# Designing a minibinder against a DUF4411 family protein

A proline sits in a helical stretch of the target, its nonpolar ring near a leucine and several phenylalanines, with serines and charged residues close by. The target is a DUF4411 family protein from Actinomycetota, possibly a single domain of it, and the binder is an 82-residue minibinder.

Target sequence: MTVTQNTAYTFDTSAFLQCWARFYPRDVFPGLWERLEGMLDRGEIVCPDEVLNELGKQEDDLYNWLKTKKGVFLELDEPIQDAASEVLSDHPFIAKEFARRTHADPFVIAVAKVHGLAVVTQEDRGTTNKPRIPFVCDDLGIPCIDVIGFIREVGWRF

Starting binder: SRPIMDLVEAYFAMPMSVRFWMRVFAQYMKKHGLTKEEFLEQLEEEVEDEEELRLYKKLKKEMKEFAKRLKKEKGLKLEDLV

Structure prediction before any mutation:
């Protein structure tokens, strides 16, 4: 188990992808990625391994870099699976939407629930009838912020 | 809104074990106070086209077979998964 007392955050697929491809490309913000690497290496961020599997569908530089990070991507052990099954049974729309695009989201929420972490995502909130990660997190009392909110919380300046 | 069909579509699309998904269904049934028969009746009511009818029939068969094996091999009922 790689979760420690220092672990505070879990990232979903959108947080990695949108930072890499859109909001904070490494060639423009190399300092952000250096600090993010430090957090990953210190075990401050963990993710369900399904996030890595989803990133691996493109096999790009982001995926190749993240797959080298030991202890970041957690296997779906029994507690994580139990929490994920509860999320899916409570929010069937999550299962439907993310089965079509990404399978990782219920497991991101589950990792956060099991280990008491904050979720970092670039997804919009959604609605009661079409909930997304932020809505489900609010329902469960799980802290959920976007990447700029995460940057502010950890105190980074560039 | 079609919550049970949403779960069933995910079951057939996602690479999780049959046991994981039977637990999802059992948790849904427990939360909503449904017997297996009532759960399947509600799923049948959610069917809107031919493909969904096929998924309904397939799930009904698989859930029945899983419940039978669970009882025979483990002495458990579906609700014991939650």
């Amino acid at each position: 188990m790689t979760v420690t007392q220092n672990t505070a955050y879990t990232f979903d697929t959108s947080a990695f992808l949108q930072c890499w491809a859109r909001f904070y490309p490494r060639d423009v913000f190399p300092g952000l990625w250096e600090r993010l690497e430090g957090m990953l290496d210190r075990g401050e961020i963990v993710c369900p391994d399904e996030v890595l599997n989803e990133l691996g569908k493109q096999e790009d530089d982001l995926y190749n870099w993240l797959k080298t990070k030991k202890g970041v991507f957690l296997e779906l052990d029994e507690p994580i699976q139990d929490a994920a099954s509860e999320v899916l049974s409570d929010h069937p729309f999550i299962a439907k939407e993310f089965a079509r695009r990404t399978h990782a989201d219920p497991f991101v929420i589950a990792v956060a629930k099991v280990h008491g972490l904050a979720v970092v995502t670039q997804e919009d909130r959604g609605t009661t009838n079409k909930p997304r990660i932020p809505f489900v997190c609010d329902d469960l009392g799980i802290p959920c912020i976007d990447v700029i909110g995460f940057i502010r919380e950890v105190g980074w300046r560039f | 809104s079609r919550p049970i069909m949403d779960l069933v579509e995910a079951y057939f699309a996602m690479p999780m074990s049959v046991r994981f998904w039977m637990r999802v269904f059992a948790q849904y049934m427990k939360k909503h106070g449904l017997t297996k028969e009532e759960f399947l009746e509600q799923l049948e009511e959610e069917v809107e086209d031919e493909e969904e009818l096929r998924l309904y029939k397939k799930l009904k068969k698989e859930m029945k077979e899983f419940a039978k094996r669970l009882k025979k091999e483990k002495g458990l009922k579906l609700e014991d998964l939650v």

All structures and outcomes here come from computation, and none has been measured in an experiment. Each mutant is made from, and compared with, the parent: the best design so far. Edits always refer to the binder.

## 1. M16L and Q27N

Do M16L and Q27N improve complementarity with the target? No, predicted binding is unchanged.

The binder's loop residue Met16 reaches target Leu76, Gln81 and Phe107, while the shorter leucine reaches only Phe107. In helix 2, Asn27 keeps the glutamine's hydrogen bond to target Ser85 but loses the one to the Glu86 backbone. A new salt bridge from binder Glu9 to target Lys96 may compensate. Neither edit is kept.

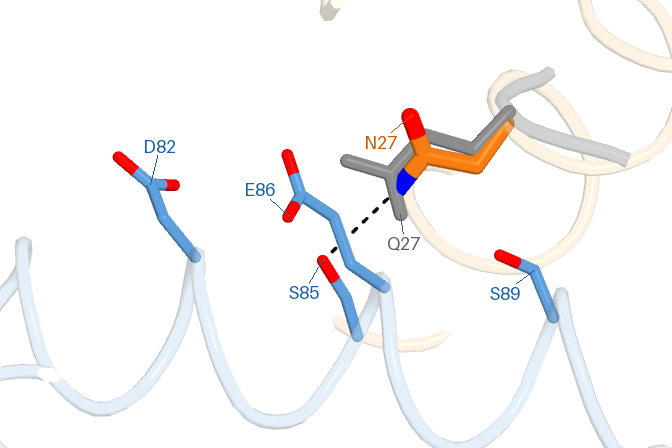
Q27N near target Asp82, Ser85, Glu86 and Ser89, with the old side chain gray, the new one orange and target residues blue. In every panel, a dashed line is a polar contact in that particular model; the text follows the consensus of the predictions, so the two can differ.

## 2. D6Y and R23Q

Would you expect D6Y and R23Q to help the binder engage the target? Yes, by prediction they should help.

In helix 1, Asp6 touches target Pro92 and forms a salt bridge with Lys96; tyrosine instead lies against Phe93 and Lys96. In helix 2, Gln23 replaces arginine's salt bridge to target Asp82 with a hydrogen bond and still touches Ser85. Binder Ala10 also gains target Phe98. Nonpolar contact may outweigh the lost charge pairs, though neither edit can be credited alone. This mutant becomes the parent.

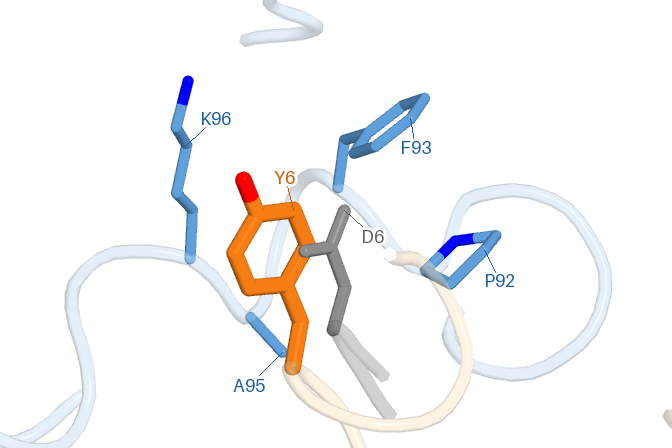
D6Y beside target Pro92, Phe93, Ala95 and Lys96.

## 3. Y6F

Does Y6F strengthen the binder's hold on the target? No, modelled binding stays roughly where it was.

Phenylalanine meets target Phe93 and Lys96 just as tyrosine does, so the hydroxyl appears dispensable. The parent keeps Tyr6.

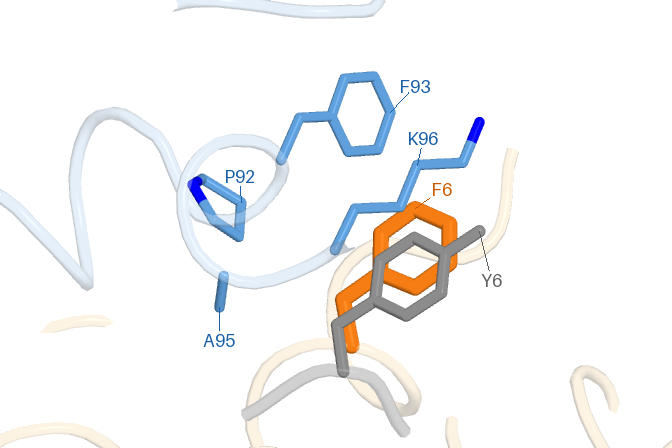
Y6F with target Pro92, Phe93, Ala95 and Lys96.

## 4. A13L

How does A13L change binding? It leaves predicted binding as is.

Ala13, in helix 1, only grazes target Phe98 and Ala99. Leucine makes fuller contact with both, but the extra nonpolar surface brings no evident benefit, and the edit is dropped.

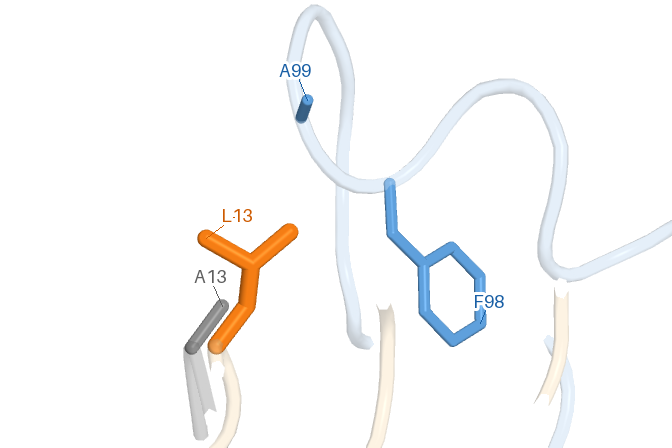
A13L next to target Phe98 and Ala99.

## 5. Y6F, L7F, Q27E and K31M

Do Y6F, L7F, Q27E and K31M leave the binder better or worse off than the parent? Far worse, by prediction.

The mutant cannot be placed reliably on the target, so only the old contacts offer clues. Binder Leu7 fits against target Leu88 and Pro92, where a ring may be too bulky. Glu27 would bring negative charge near target Glu86, and Met31 cannot keep lysine's salt bridge to target Asp90. Y6F is harmless alone, which casts suspicion on the other three. The parent stays.

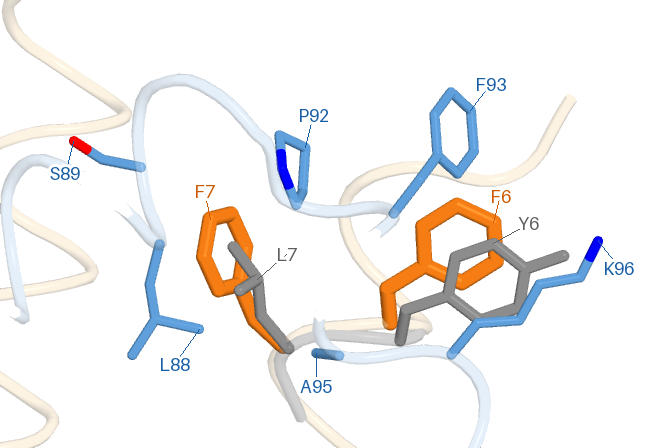
Y6F and L7F laid onto the parent's pose, near target Leu88, Ser89, Pro92, Phe93, Ala95 and Lys96.

## 6. E9Q, A10G, M16Y and K61E

True or false: the mutant with E9Q, A10G, M16Y and K61E binds less tightly than the parent? False; it is predicted to bind more tightly.

In helix 1, Gln9 brushes target Ala95 and Lys96, where glutamate had no steady partner. Gly10 gives up alanine's firmer contact with target Phe98 and just skims it and Ala95. Tyr16 keeps only target Leu76 of methionine's partners, and position 61, in helix 4, stays off the interface.

Meanwhile, binder Ala13 gains target Ala99 and binder Trp21 gains target Ala95. Removing the methyl at position 10 may let the surfaces settle closer, but no edit is isolated. All four are carried forward.

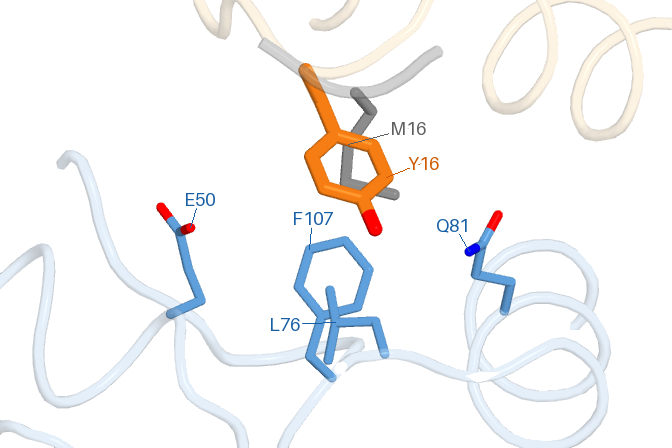
M16Y with target Glu50, Leu76, Gln81 and Phe107.

## 7. Y6D

Does Y6D improve complementarity at the interface? No, computed binding is unchanged.

The restored aspartate loses target Phe93, keeps Pro92 and Lys96, and adds a hydrogen bond between its own backbone and that of Lys96. An aromatic ring here is apparently not essential in this parent, although Tyr6 stays.

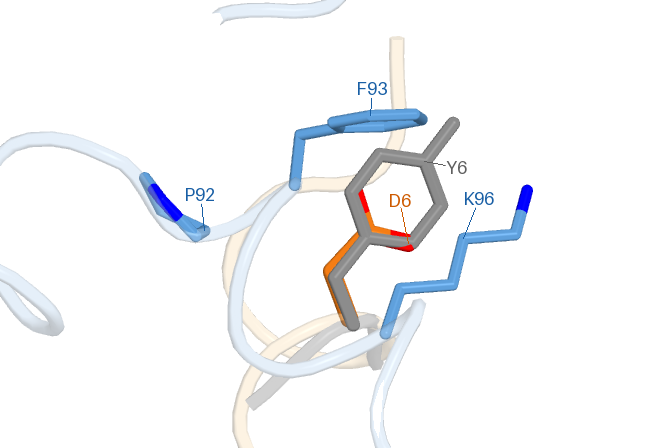
Y6D near target Pro92, Phe93 and Lys96.

## 8. R69L

Would you expect R69L to help engagement? No, predicted engagement seems unaffected.

Position 69 lies in helix 4, and neither arginine nor leucine there has a lasting contact with the target. The edit is not kept.

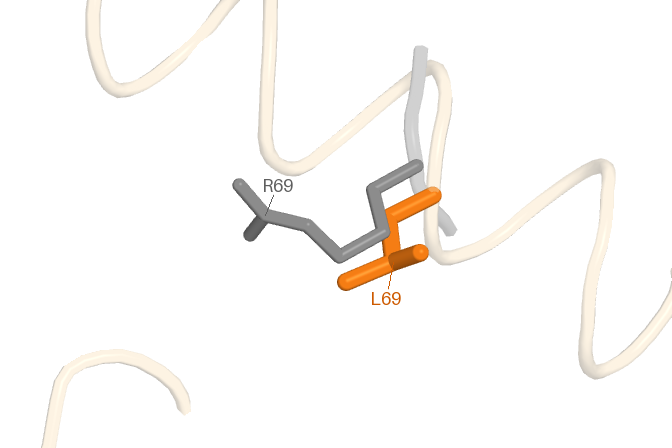
R69L, with no target residue close enough to be drawn.

## 9. L7E, F20H, Q27M and K31M

Do L7E, F20H, Q27M and K31M strengthen the binder's hold? No, predicted binding gets much weaker.

No dependable binding arrangement emerges. In the parent, Phe20 of helix 2 nestles among target Gln81, Ala84, Ser85, Leu88 and Phe107, a largely nonpolar spot that probably suits histidine poorly. Glu7 would put a charge beside target Leu88 and Pro92. The methionines forfeit the hydrogen bond to target Ser85 and the salt bridge to Asp90. Any of these could contribute, and all are discarded.

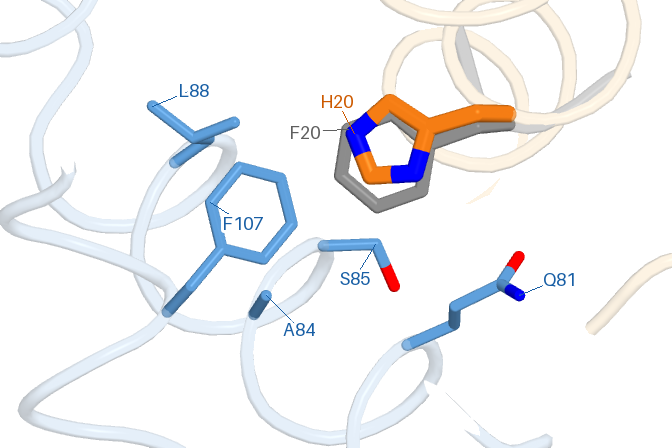
F20H laid onto the parent's pose, among target Gln81, Ala84, Ser85, Leu88 and Phe107.

## 10. A13N

What does A13N do to binding? It leaves modelled binding as is.

Asparagine rests against target Phe98 and Ala99, as alanine does in this parent. The position tolerates a polar group, perhaps because it is partly exposed. Ala13 remains.

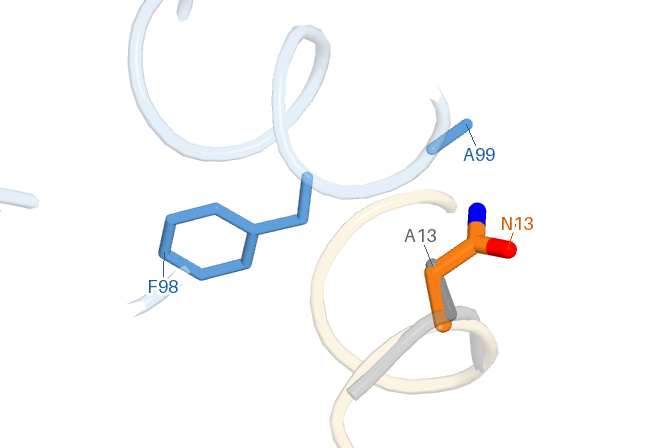
A13N beside target Phe98 and Ala99.

## 11. P3S, M14G, W21Y and L59F

Is binding better or worse with P3S, M14G, W21Y and L59F? It is predicted to be far worse.

Ser3, in helix 1, keeps proline's contact with target Pro92. In the loop, Met14 lies against target Phe98 and Phe107, whereas glycine only skims Phe98 and His103. In helix 2, Trp21 touches target Leu88, Ala95 and Phe98; tyrosine keeps only Phe98. Position 59, in helix 4, has no target partner either way.

Binder Pro15 and Tyr16 pick up target His103, but binder Leu7 loses target Leu88. Thinner nonpolar packing is a plausible cause, though no single edit can be blamed. None is kept.

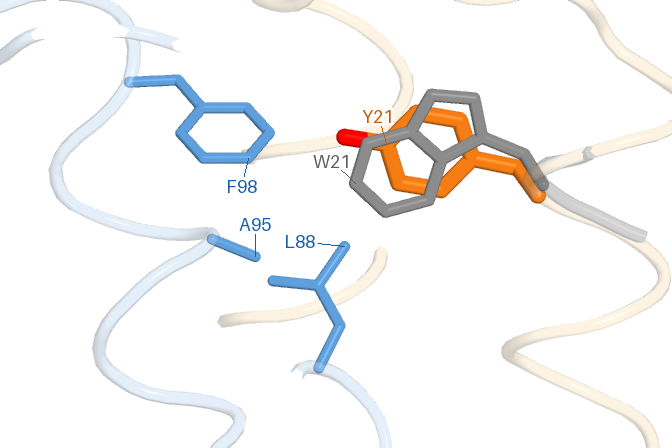
W21Y with target Leu88, Ala95 and Phe98.

## 12. A13V

True or false: the A13V mutant binds less tightly than the parent? False; predicted binding is roughly equal.

Valine touches the same target residues as alanine, Phe98 and Ala99. Like leucine and asparagine, it fits without an evident gain, so the parent stands.

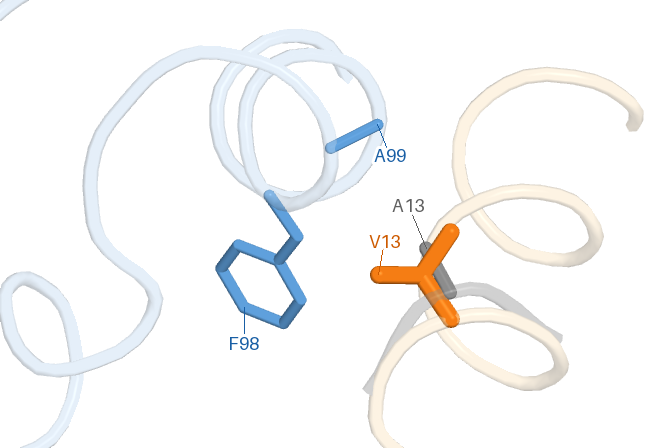
A13V near target Phe98 and Ala99.

## 13. L53I

Does L53I improve complementarity? No, computed binding is unchanged.

This similar-sized swap in helix 4 involves no steady target contact. Binder Tyr28 loses its packing against target Ser89 at no apparent cost. Leu53 stays.

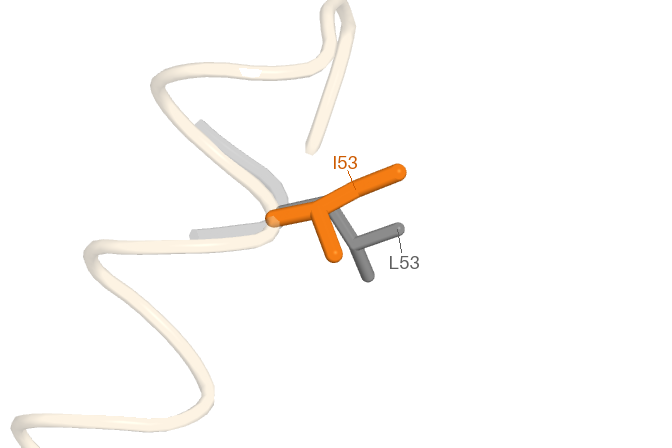
L53I, with no target residue near enough to be shown.

## 14. P3F, Y6M, G10V and Q23H

Would you expect P3F, Y6M, G10V and Q23H to help engagement? No, they are predicted to hinder it severely.

The mutant's position on the target is too uncertain to read contacts from. In the parent, Pro3 and Tyr6 both meet target Pro92, Gly10 lies close to target Ala95 and Phe98, and Gln23 hydrogen-bonds to target Asp82. Added bulk at position 3 or 10 might push helix 1 away, but these edits are not tested separately. The parent is retained.

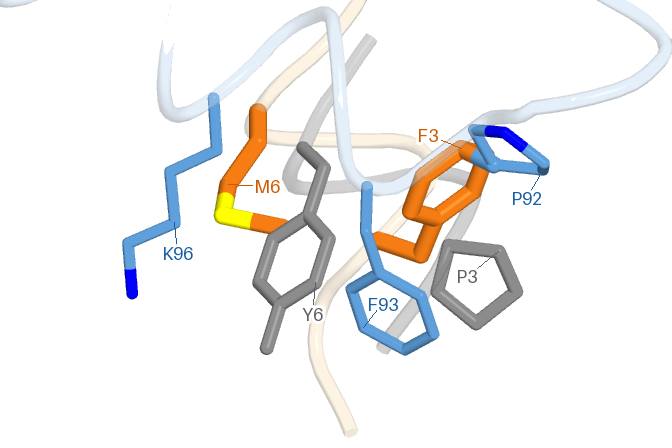
Y6M and P3F near target Pro92, Phe93 and Lys96.

## 15. V24K

Does V24K strengthen the binder's hold? No, predicted binding gets far weaker.

Val24, in helix 2, sits against target Ser85 and Leu88. With lysine there, no trustworthy complex is found. A long, charged side chain probably cannot fit this snug spot or shed its water cheaply. Here one edit accounts for the whole loss, and Val24 stays.

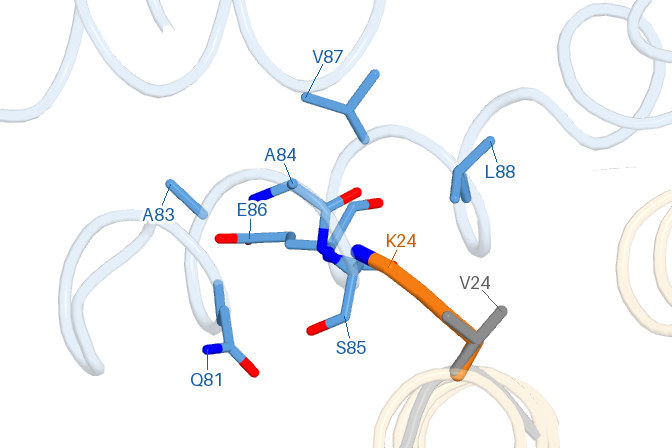
V24K laid onto the parent's pose, with target Gln81, Ala83, Ala84, Ser85, Glu86, Val87 and Leu88.

## 16. Y6D and A13N

How do Y6D and A13N together change binding? They erode predicted binding.

Asp6 keeps tyrosine's partners, target Pro92, Phe93 and Lys96. Asn13, however, leaves target Phe98 and Ala99 to hydrogen-bond with Glu97, and binder Met14 and Trp21 both lose target Phe98. Each edit is neutral alone, so the pair may shift the binder enough to uncover that ring. The pair is dropped.

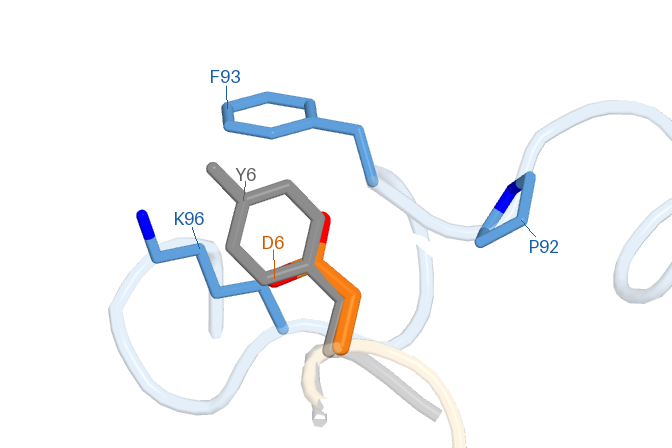
Y6D with target Pro92, Phe93 and Lys96.

## 17. W21R

Does W21R leave binding better or worse than in the parent? Better, according to the prediction.

Tryptophan touches target Leu88, Ala95 and Phe98, while arginine has no steady target contact, so the gain appears indirect. Binder Met14 now reaches target Leu88, binder Tyr16 meets target Phe98, and binder Gln27 hydrogen-bonds to the backbone of target Asp82. Some contacts go, including binder Tyr6 with target Phe93 and binder Leu7 with target Leu88.

Vacating the indole's space may let the loop settle in. The earlier W21Y comes with the loss of Met14, so it cannot test that idea. W21R is kept.

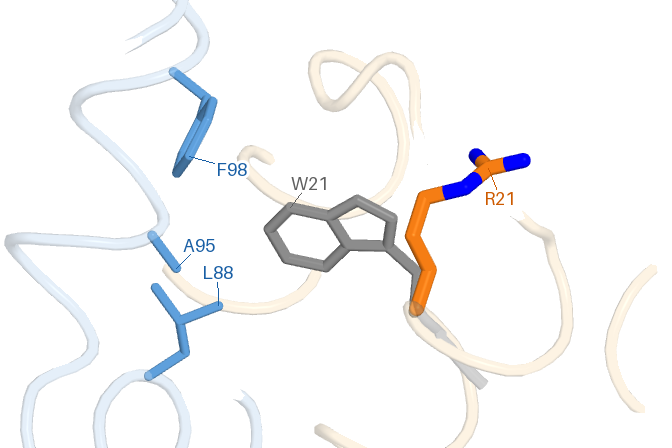
W21R near target Leu88, Ala95 and Phe98.

## What this target wants from a binder

The best design is mutant 17, carrying D6Y, E9Q, A10G, M16Y, W21R, R23Q and K61E. Its interface is modelled with confidence, and its predicted binding is far better than that of the start.

Final binder: SRPIMYLVQGYFAMPYSVRFRMQVFAQYMKKHGLTKEEFLEQLEEEVEDEEELRLYKKLKEEMKEFAKRLKKEKGLKLEDLV

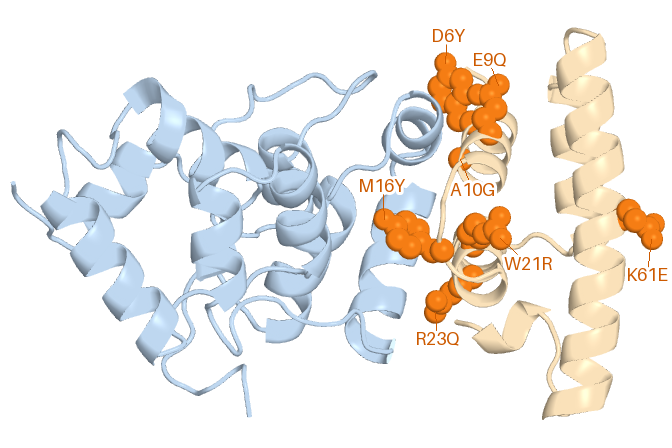
The final complex, with the target pale blue, the binder pale orange and side chains that differ from the start as orange spheres.

The predictions favor a nonpolar center around target Leu88, Phe98 and Phe107. Binder Phe20 and Val24 supply an aromatic ring and a compact hydrophobic side chain against Leu88. From the binder's loop, Met14 covers target Leu88, Ala95 and Phe98, while Tyr16 meets both phenylalanines and hydrogen-bonds to target Glu50. Binder Pro3, Tyr6 and Leu7 surround target Pro92. Of these anchors, only Val24 is shown by a lone edit to matter.

Along helix 2, the favored designs offer polar partners: Gln23 for target Asp82, Gln27 for target Ser85 and Lys31 for target Asp90. Binder position 21 does better with arginine than tryptophan, apparently by making room. Positions 6 and 13 accept varied side chains one at a time, and single edits in helix 4 change little.

The predictions argue against lysine at binder position 24 and against pairing Asp6 with Asn13. Less specifically, they disfavor combinations that strip nonpolar side chains from the center, add bulk to helix 1 at positions 3, 7 or 10, or remove the polar partners on helix 2.